Editing a nanobody against a thioesterase

The target was a thioesterase/thiol ester dehydrase-isomerase from Betaproteobacteria.

Target sequence: MKNGLQPGATCARTLTVDRQRTIDFLGESLRIYATPELVRDIEQTCLDFVQGFLDDGESSVGAEVSVQHTGATPLGGEVRIHAEITAVDGRSVTFSVTADDAVERVCSGTHRRFIVDVERLRARVQKKTASMPAVA

Starting nanobody, numbered sequentially: DVQLVESGGGLVQAGGSLGLSCAASGTIAKINAMGWYRQAPGKQREMVATSFSFSSTVYADSAKGRFTISRDNAKNTVYLQMNSLKPEDTAVYYCNYASWETGHPTKRYWGQGTQVTVSS

A model of the two together, with the target as the first chain:
């Protein structure tokens, strides 16, 4: 068990919904925070949080994300993502996540990450790549 | 490479207060974690408090409510204010710096440690 990586540990990150984080298919007057970008921001927040407690040569990879994106945040809006570790089982870390803008709760969900040794993962991926048909 | 310079520490009566400081120099990553771990005689090193460069903090259960970590990003310096000290807080306190870049593994650095002794 890694020091600090335990149920009840929390982190938060505040971001501004910039243009590249918005949907663009409803025109300029409806540039709002895109759900895929919220998912990316959640994953990055949890990744950075876990990384602060890992040993040298380790990282984490996402295994599962489930979110309900229940509010629209316009371009330029500020969003606060909050994550709490709810379970640690071996190398698996499970998070409860929420996000709020200035007006309301806009997201609730869960995320799970798997702690990996990067060199061991690299070797596994290299072995798989060598077993694949030639890539065009 | 990162170098860490710790200061503070010393002898204090139970119930007293003490401040620790740690300055990091060298190649400092934008995304990092800095904080303190401690090791009491005969025990394993344990996390006390961690401050993330993105303004999040984590405290060990034993530190919550009594210790406060704060950070000066301009000086790459982290501070630990320890209040209501108890004899069981006696330990060598080690500054820790860890960094990672997107897609890279964690790399961790340690200070030489500073003794904190709390007399009963």
């Amino acid at each position: 068990m890694k020091n600090g990586l335990q149920p009840g540990a929390t982190c938060a990150r505040t971001l501004t919904v910039d243009r590249q984080r918005t949907i663009d298919f409803l025109g300029e007057s409806l540039r709002i925070y895109a759900t895929p970008e919220l998912v990316r921001d959640i994953e990055q927040t949890c990744l950075d949080f876990v990384q602060g407690f890992l040993d040298d040569g380790e990282s984490s990879v996402g295994a599962e994300v489930s979110v309900q994106h229940t509010g629209a945040t316009p371009l330029g809006g500020e969003v606060r993502i909050h994550a709490e570790i709810t379970a640690v089982d071996g190398r698996s870390v499970t998070f409860s996540v929420t996000a709020d803008d200035a007006v309301e709760r806009v997201c609730s969900g869960t995320h799970r990450r798997f702690i990996v040794d990067v060199e061991r993962l690299r070797a596994r991926v290299q072995k798989k790549t060598a077993s694949m048909p030639a890539v065009a | 490479d990162v170098q860490l310079v710790e200061s503070g520490g010393g002898l204090v009566q139970a119930g007293g207060s003490l401040g620790l400081s740690c300055a990091a120099s060298g190649t400092i990553a934008k995304i990092n974690a800095m904080g303190w771990y401690r090791q009491a005689p005969g025990k394993q090193r344990e996390m006390v408090a961690t401050s993330f460069s993105f303004s999040s903090t984590v405290y060990a259960d034993s530190a919550k409510g009594r210790f406060t970590i704060s950070r000066d990003n301009a000086k790459n310096t982290v501070y630990l204010q320890m209040n209501s000290l108890k004899p069981e807080d006696t330990a060598v306190y080690y500054c820790n710096y860890a960094s990672w870049e997107t897609g890279h593994p964690t790399k961790r650095y340690w200070g030489q440690g500073t003794q904190v002794t709390v007399s009963s």

Every structure and binding verdict here came from computation, not experiment.

The first candidate put glutamine in place of the nanobody's Phe52, tyrosine in place of Phe54 and leucine in place of Arg108. On the target, the first ring had touched Phe49, Gly52 and Phe53, the second Arg13 and Asp48, while the arginine hydrogen-bonded to Gly52, Leu54 and Asp56. It was predicted to bind far worse than the start and had no reliable pose. Lost packing or lost hydrogen bonds could have been responsible.

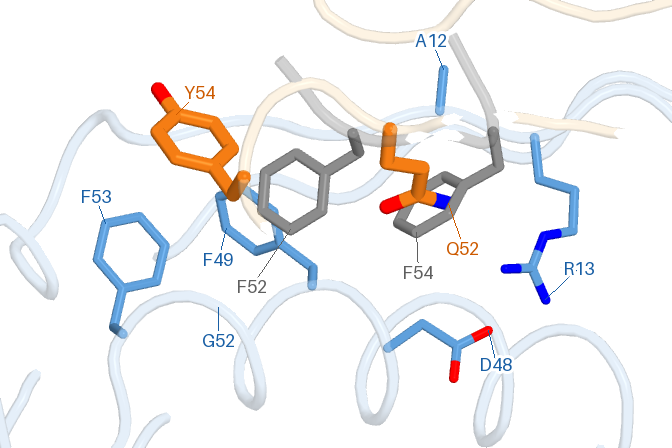
Glutamine in place of Phe52 and tyrosine in place of Phe54 (old gray, new orange), with target residues including Arg13, Phe49 and Phe53 in blue. In every panel, a dashed line is a polar contact in that particular model; only those that persist from model to model count as bonds in the text.

The second candidate had isoleucine in place of Phe52, tyrosine in place of Phe54 and alanine in place of Pro105, which had rested on target Gly57, Glu58 and Val118. Predicted to bind better, it became the incumbent. Ile52 and Tyr54 only grazed the target, and Ala105 kept its contacts with Gly57 and Val118. Binder Ile31 and Ala33 newly reached target Asp48 and Gly52, perhaps compensating.

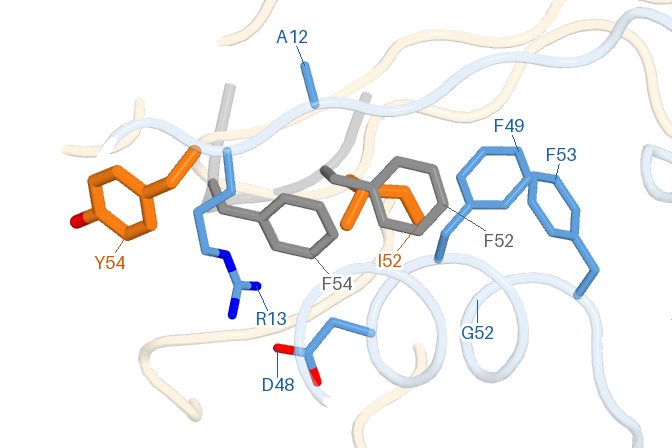
Isoleucine in place of Phe52 and tyrosine in place of Phe54, near target Ala12, Asp48 and Phe49.

Next came phenylalanine in place of Tyr54, which had brushed target Ala12. Predicted binding hardly changed, so the incumbent stayed. The ring regained target Arg13 and Asp48, but those contacts brought no evident benefit.

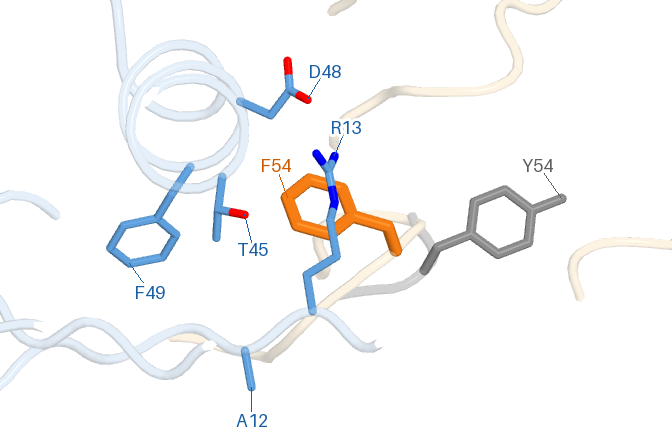
Phenylalanine in place of Tyr54, near target Arg13 and Asp48.

Tryptophan then went in place of Thr50, which had sat against target Phe53. This candidate was predicted to bind far more weakly. No dependable complex emerged, suggesting too little room for the indole.

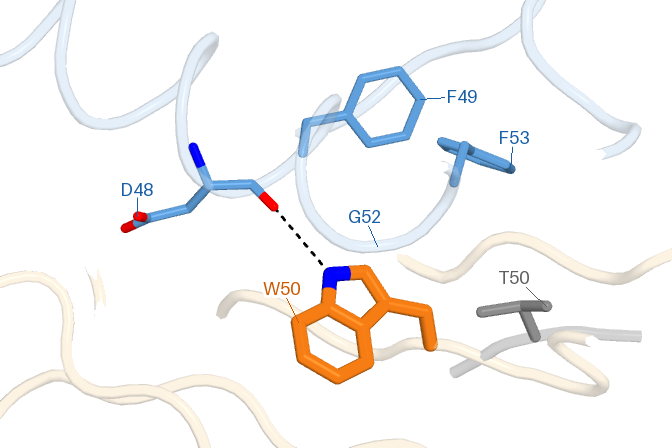
Tryptophan in place of Thr50, near target Phe49 and Phe53.

The fifth candidate combined leucine in place of Ile31, glutamine in place of Ala33 and phenylalanine in place of Thr50. The originals had touched target Asp48, Gly52 and Phe53, respectively. Predicted binding was far worse, with no settled pose. Crowding at position 50 was again plausible, though the other edits could have contributed.

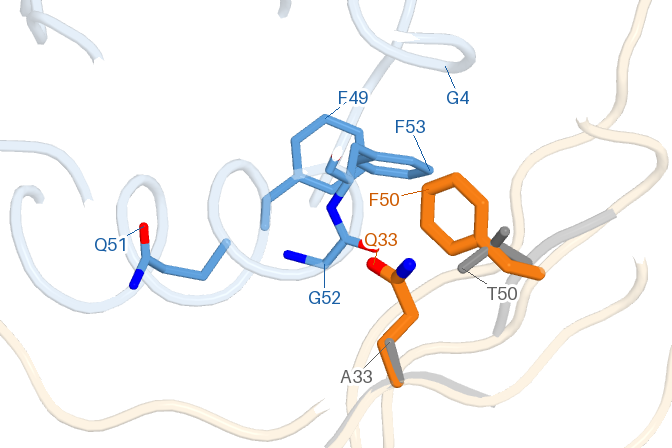
Phenylalanine in place of Thr50 and glutamine in place of Ala33, overlaid near target Gly52 and Phe53.

Tyrosine in place of Val58, proline in place of Tyr59 and histidine in place of Thr106 followed. On the target, the valine had contacted Gly4, Phe49 and Phe53, the old tyrosine had skimmed Gln6, and the threonine had lain against Leu54 and Asp55, pairing backbones with Gly57 and Glu58. The candidate was predicted to bind much more weakly and could not be placed reliably. Histidine may have disrupted that close pairing, or proline distorted the binder's backbone.

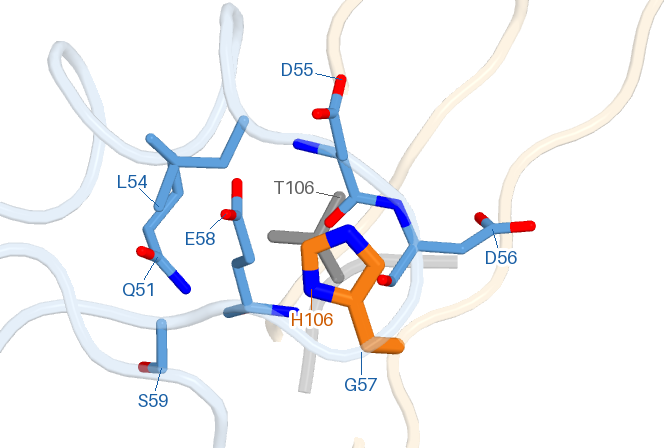
Histidine in place of Thr106, overlaid near target Leu54, Gly57 and Glu58.

The seventh candidate carried valine in place of Ile52, methionine in place of Thr106 and tyrosine in place of Arg108. The isoleucine had made only glancing contacts, while the other two hydrogen-bonded along the target's Gly52 to Glu58 stretch. Modelled binding was far weaker and the pose uncertain, possibly because neither methionine nor tyrosine could reproduce those bonds.

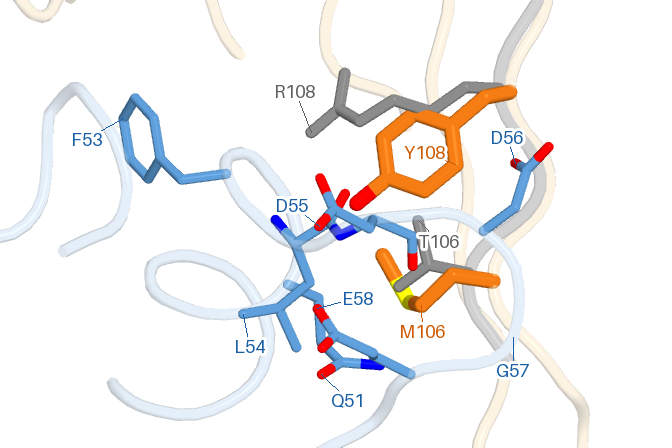
Tyrosine in place of Arg108 and methionine in place of Thr106, overlaid near target Leu54 through Glu58.

Phenylalanine was then tried in place of Ile52, which had scarcely reached target Asp48, Phe49 and Gly52. This candidate was predicted to bind more tightly and took over as incumbent. The restored ring lay against target Phe49, Gly52 and Phe53, probably filling the hollow that glycine leaves beside two aromatic rings. Binder Asn32 gained hydrogen bonds to target Asp48 and Gln51, while its neighbors Ile31 and Ala33 lost their packing.

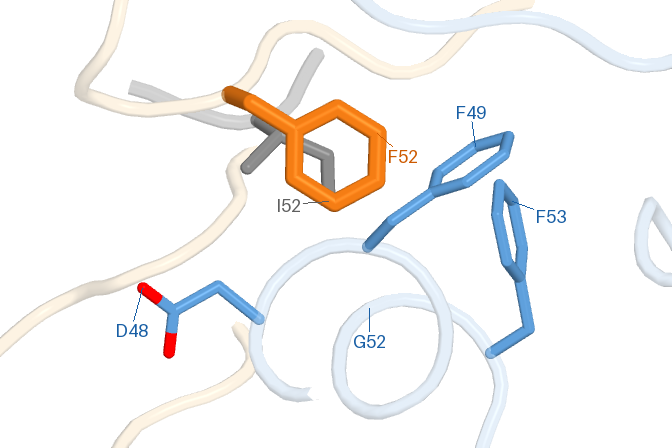
Phenylalanine in place of Ile52, near target Phe49, Gly52 and Phe53.

The ninth candidate put valine in place of Asn32, glutamine in place of Tyr54 and glycine in place of Ser56. In the incumbent, these had hydrogen-bonded to the target backbone at Asp48, Phe49 and Ala12, respectively. It was predicted to bind worse. Val32 met target Gly52, but Gln54 and Gly56 made little contact, and the missing hydrogen bonds probably mattered.

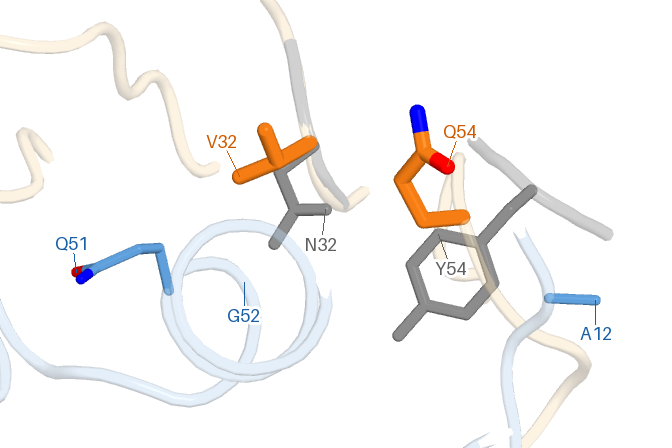
Glutamine in place of Tyr54 and valine in place of Asn32, overlaid near target Ala12, Gln51 and Gly52.

Then came arginine in place of Thr50, valine in place of Ser56 and lysine in place of Thr106, whose target partners had included Phe53, Cys11 and Leu54, respectively. The prediction was for much weaker binding, without a trustworthy pose. Long, charged side chains may not have fitted either threonine site.

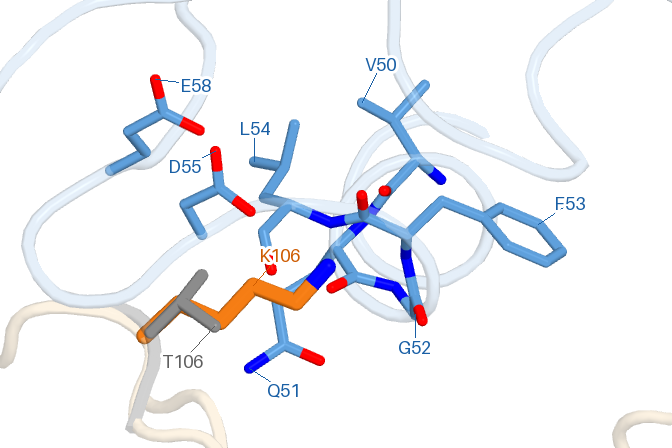
Lysine in place of Thr106, overlaid near target Gln51, Leu54 and Asp55.

The eleventh candidate had phenylalanine in place of Tyr54, serine in place of Ala98 and arginine in place of Ala105. On the target, the tyrosine had contacted Arg13, Asp48 and Phe49, the first alanine had grazed Gln51 and Gly52, and the second had touched Gly57 and Val118. It was predicted to bind more tightly, and all three edits were carried forward. Phe54 nestled against target Cys11, Ala12, Arg13, Asp48 and Phe49, Ser98 hydrogen-bonded to target Gln51, and Arg105 added a salt bridge to target Glu119. Broader packing and the new polar pairings may all have helped.

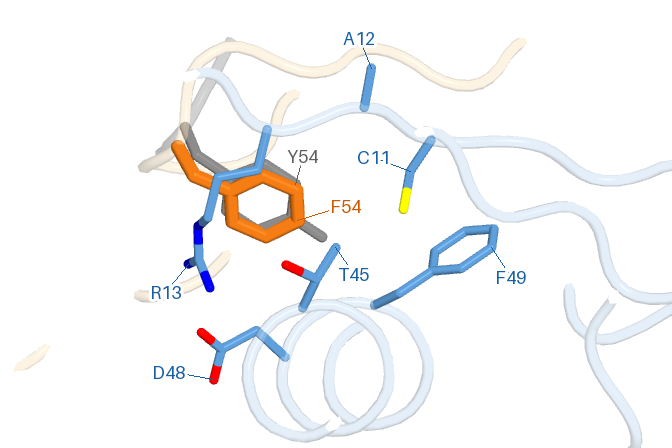
Phenylalanine in place of Tyr54, near target Cys11, Arg13 and Phe49.

Tyrosine in place of Phe54 next altered only the ring lying between that target strand and helix. Predicted binding became far worse, and no pose was convincing. The hydroxyl may have lacked room in this arrangement. Since the two rings had been interchangeable earlier, the preference apparently depended on the surrounding sequence.

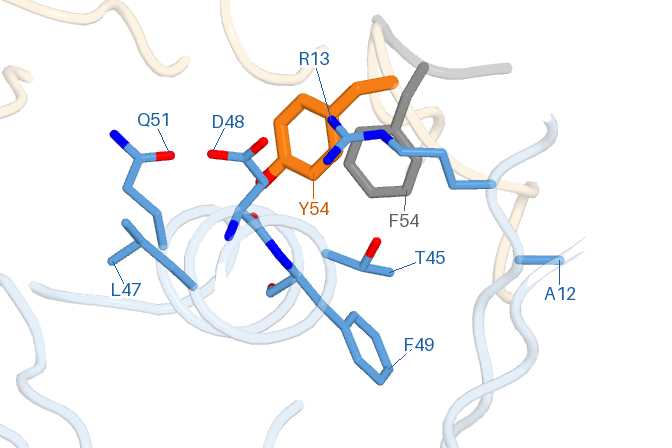
Tyrosine in place of Phe54, overlaid near target Arg13, Asp48 and Phe49.

The thirteenth candidate joined tyrosine in place of Phe54 with tyrosine in place of Gly103 and serine in place of Lys107. The glycine had brushed target Val118, and the lysine had formed a salt bridge with target Asp56. It was predicted to bind far more weakly. The nanobody sat differently, with Tyr103 on target Gln20, Tyr54 hardly engaged and Ser107 lacking a steady partner, suggesting that the original fit had been disrupted.

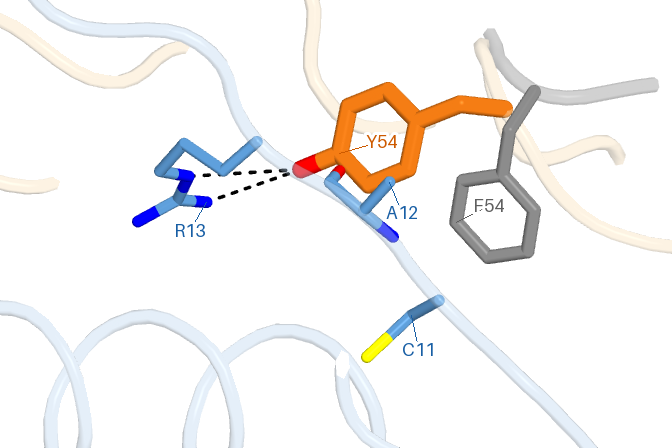
Tyrosine in place of Phe54, overlaid near target Cys11, Ala12 and Arg13.

Isoleucine in place of Ser56, histidine in place of Thr57 and histidine in place of Arg108 came next. The serine had hydrogen-bonded to target Ala12, the threonine had skimmed target Thr10, and the arginine had held the target backbone at Gly52 and Leu54. Computed binding was much worse, with no clear placement. Losing the serine and arginine hydrogen bonds was a plausible cause.

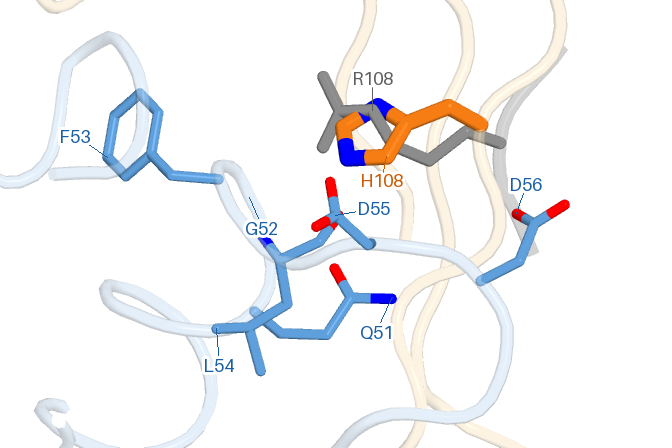
Histidine in place of Arg108, overlaid near target Gly52, Leu54 and Asp56.

The fifteenth candidate put asparagine in place of Ser56, which had touched target Cys11 and bonded to Ala12. It was predicted to bind about as well, leaving the incumbent standing. Asn56 bonded to the target's Thr10 backbone and binder Ser55 took over the Ala12 bond, perhaps offsetting the binder's reduced Phe54 packing and lost Lys107 salt bridge.

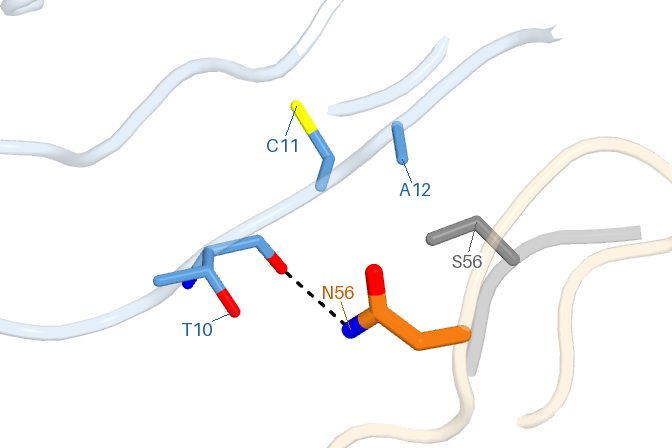
Asparagine in place of Ser56, near target Thr10, Cys11 and Ala12.

Another candidate combined isoleucine in place of Thr57, aspartate in place of Ser98 and aspartate in place of Thr106. The first had lain near target Thr10, and the others had both contacted target Gln51. It was predicted to bind far worse, its pose unresolved. Added negative charge near target Asp55, Asp56 and Glu58 may have been repelled.

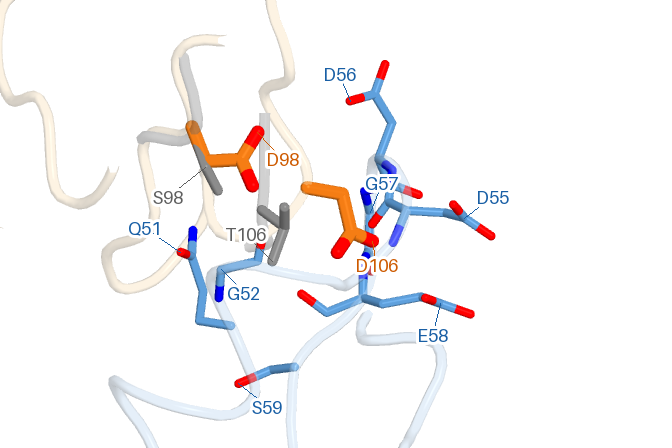
Aspartate in place of both Thr106 and Ser98, overlaid near target Gln51, Asp55 and Glu58.

Glutamate then went in place of Phe54, the ring spanning target Cys11 to Arg13, Asp48 and Phe49. Much weaker binding was predicted. The nanobody adopted another pose, in which Glu54 touched target Ala12 and formed a salt bridge with target Arg80. A carboxylate presumably substituted poorly for a nonpolar ring beside target Asp48.

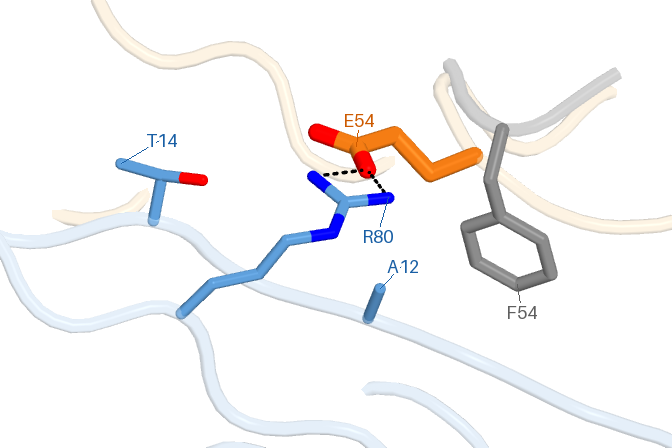
Glutamate in place of Phe54, overlaid near target Ala12, Thr14 and Arg80.

The eighteenth candidate had valine in place of Phe52, aspartate in place of Thr106 and arginine in place of Lys107. These had engaged the target's Phe49 and Phe53 rings, its Gly57 and Glu58 backbone, and its Asp56, respectively. It was predicted to bind far more weakly and gave no credible pose. Lost aromatic packing and charge repulsion were both possible reasons.

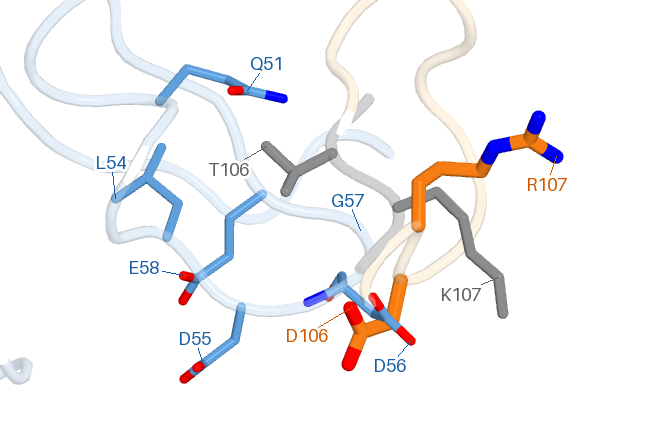
Aspartate in place of Thr106 and arginine in place of Lys107, overlaid near target Asp55, Asp56 and Glu58.

The best design overall was the eleventh candidate, predicted to bind far better than the start. With both phenylalanines restored, its only net edits were serine in place of Ala98 and arginine in place of Pro105.

Final sequence: DVQLVESGGGLVQAGGSLGLSCAASGTIAKINAMGWYRQAPGKQREMVATSFSFSSTVYADSAKGRFTISRDNAKNTVYLQMNSLKPEDTAVYYCNYSSWETGHRTKRYWGQGTQVTVSS

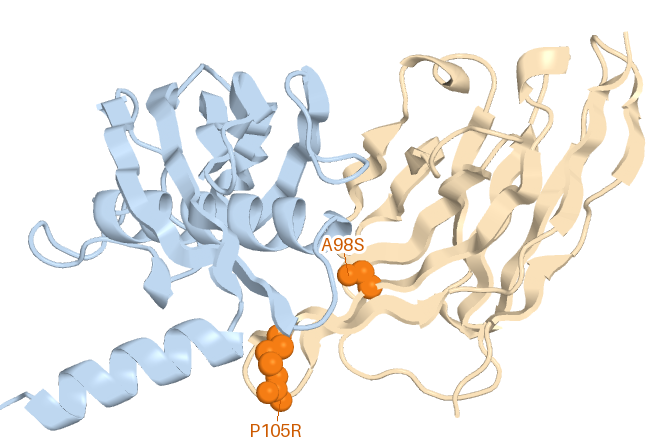
The final complex, with the target pale blue, the nanobody pale orange and side chains differing from the start as orange spheres.

The predictions favored two phenylalanines in the binder's CDR2: Phe52 over target Phe49, Gly52 and Phe53, and Phe54 between the target's Cys11 strand and Asp48 helix. Beside them, they favored compact Thr50 and a small polar residue at 56. In CDR3, they favored Ser98 bonding to target Gln51 together with Arg105 facing target Glu119. Binder Thr106 and Arg108 held the target backbone and Lys107 paired with target Asp56, although none of those three was edited alone. The predictions argued against bulk at binder position 50, glutamate at 54, tyrosine at 54 once Ser98 and Arg105 were present and, less certainly, large or acidic residues at 106.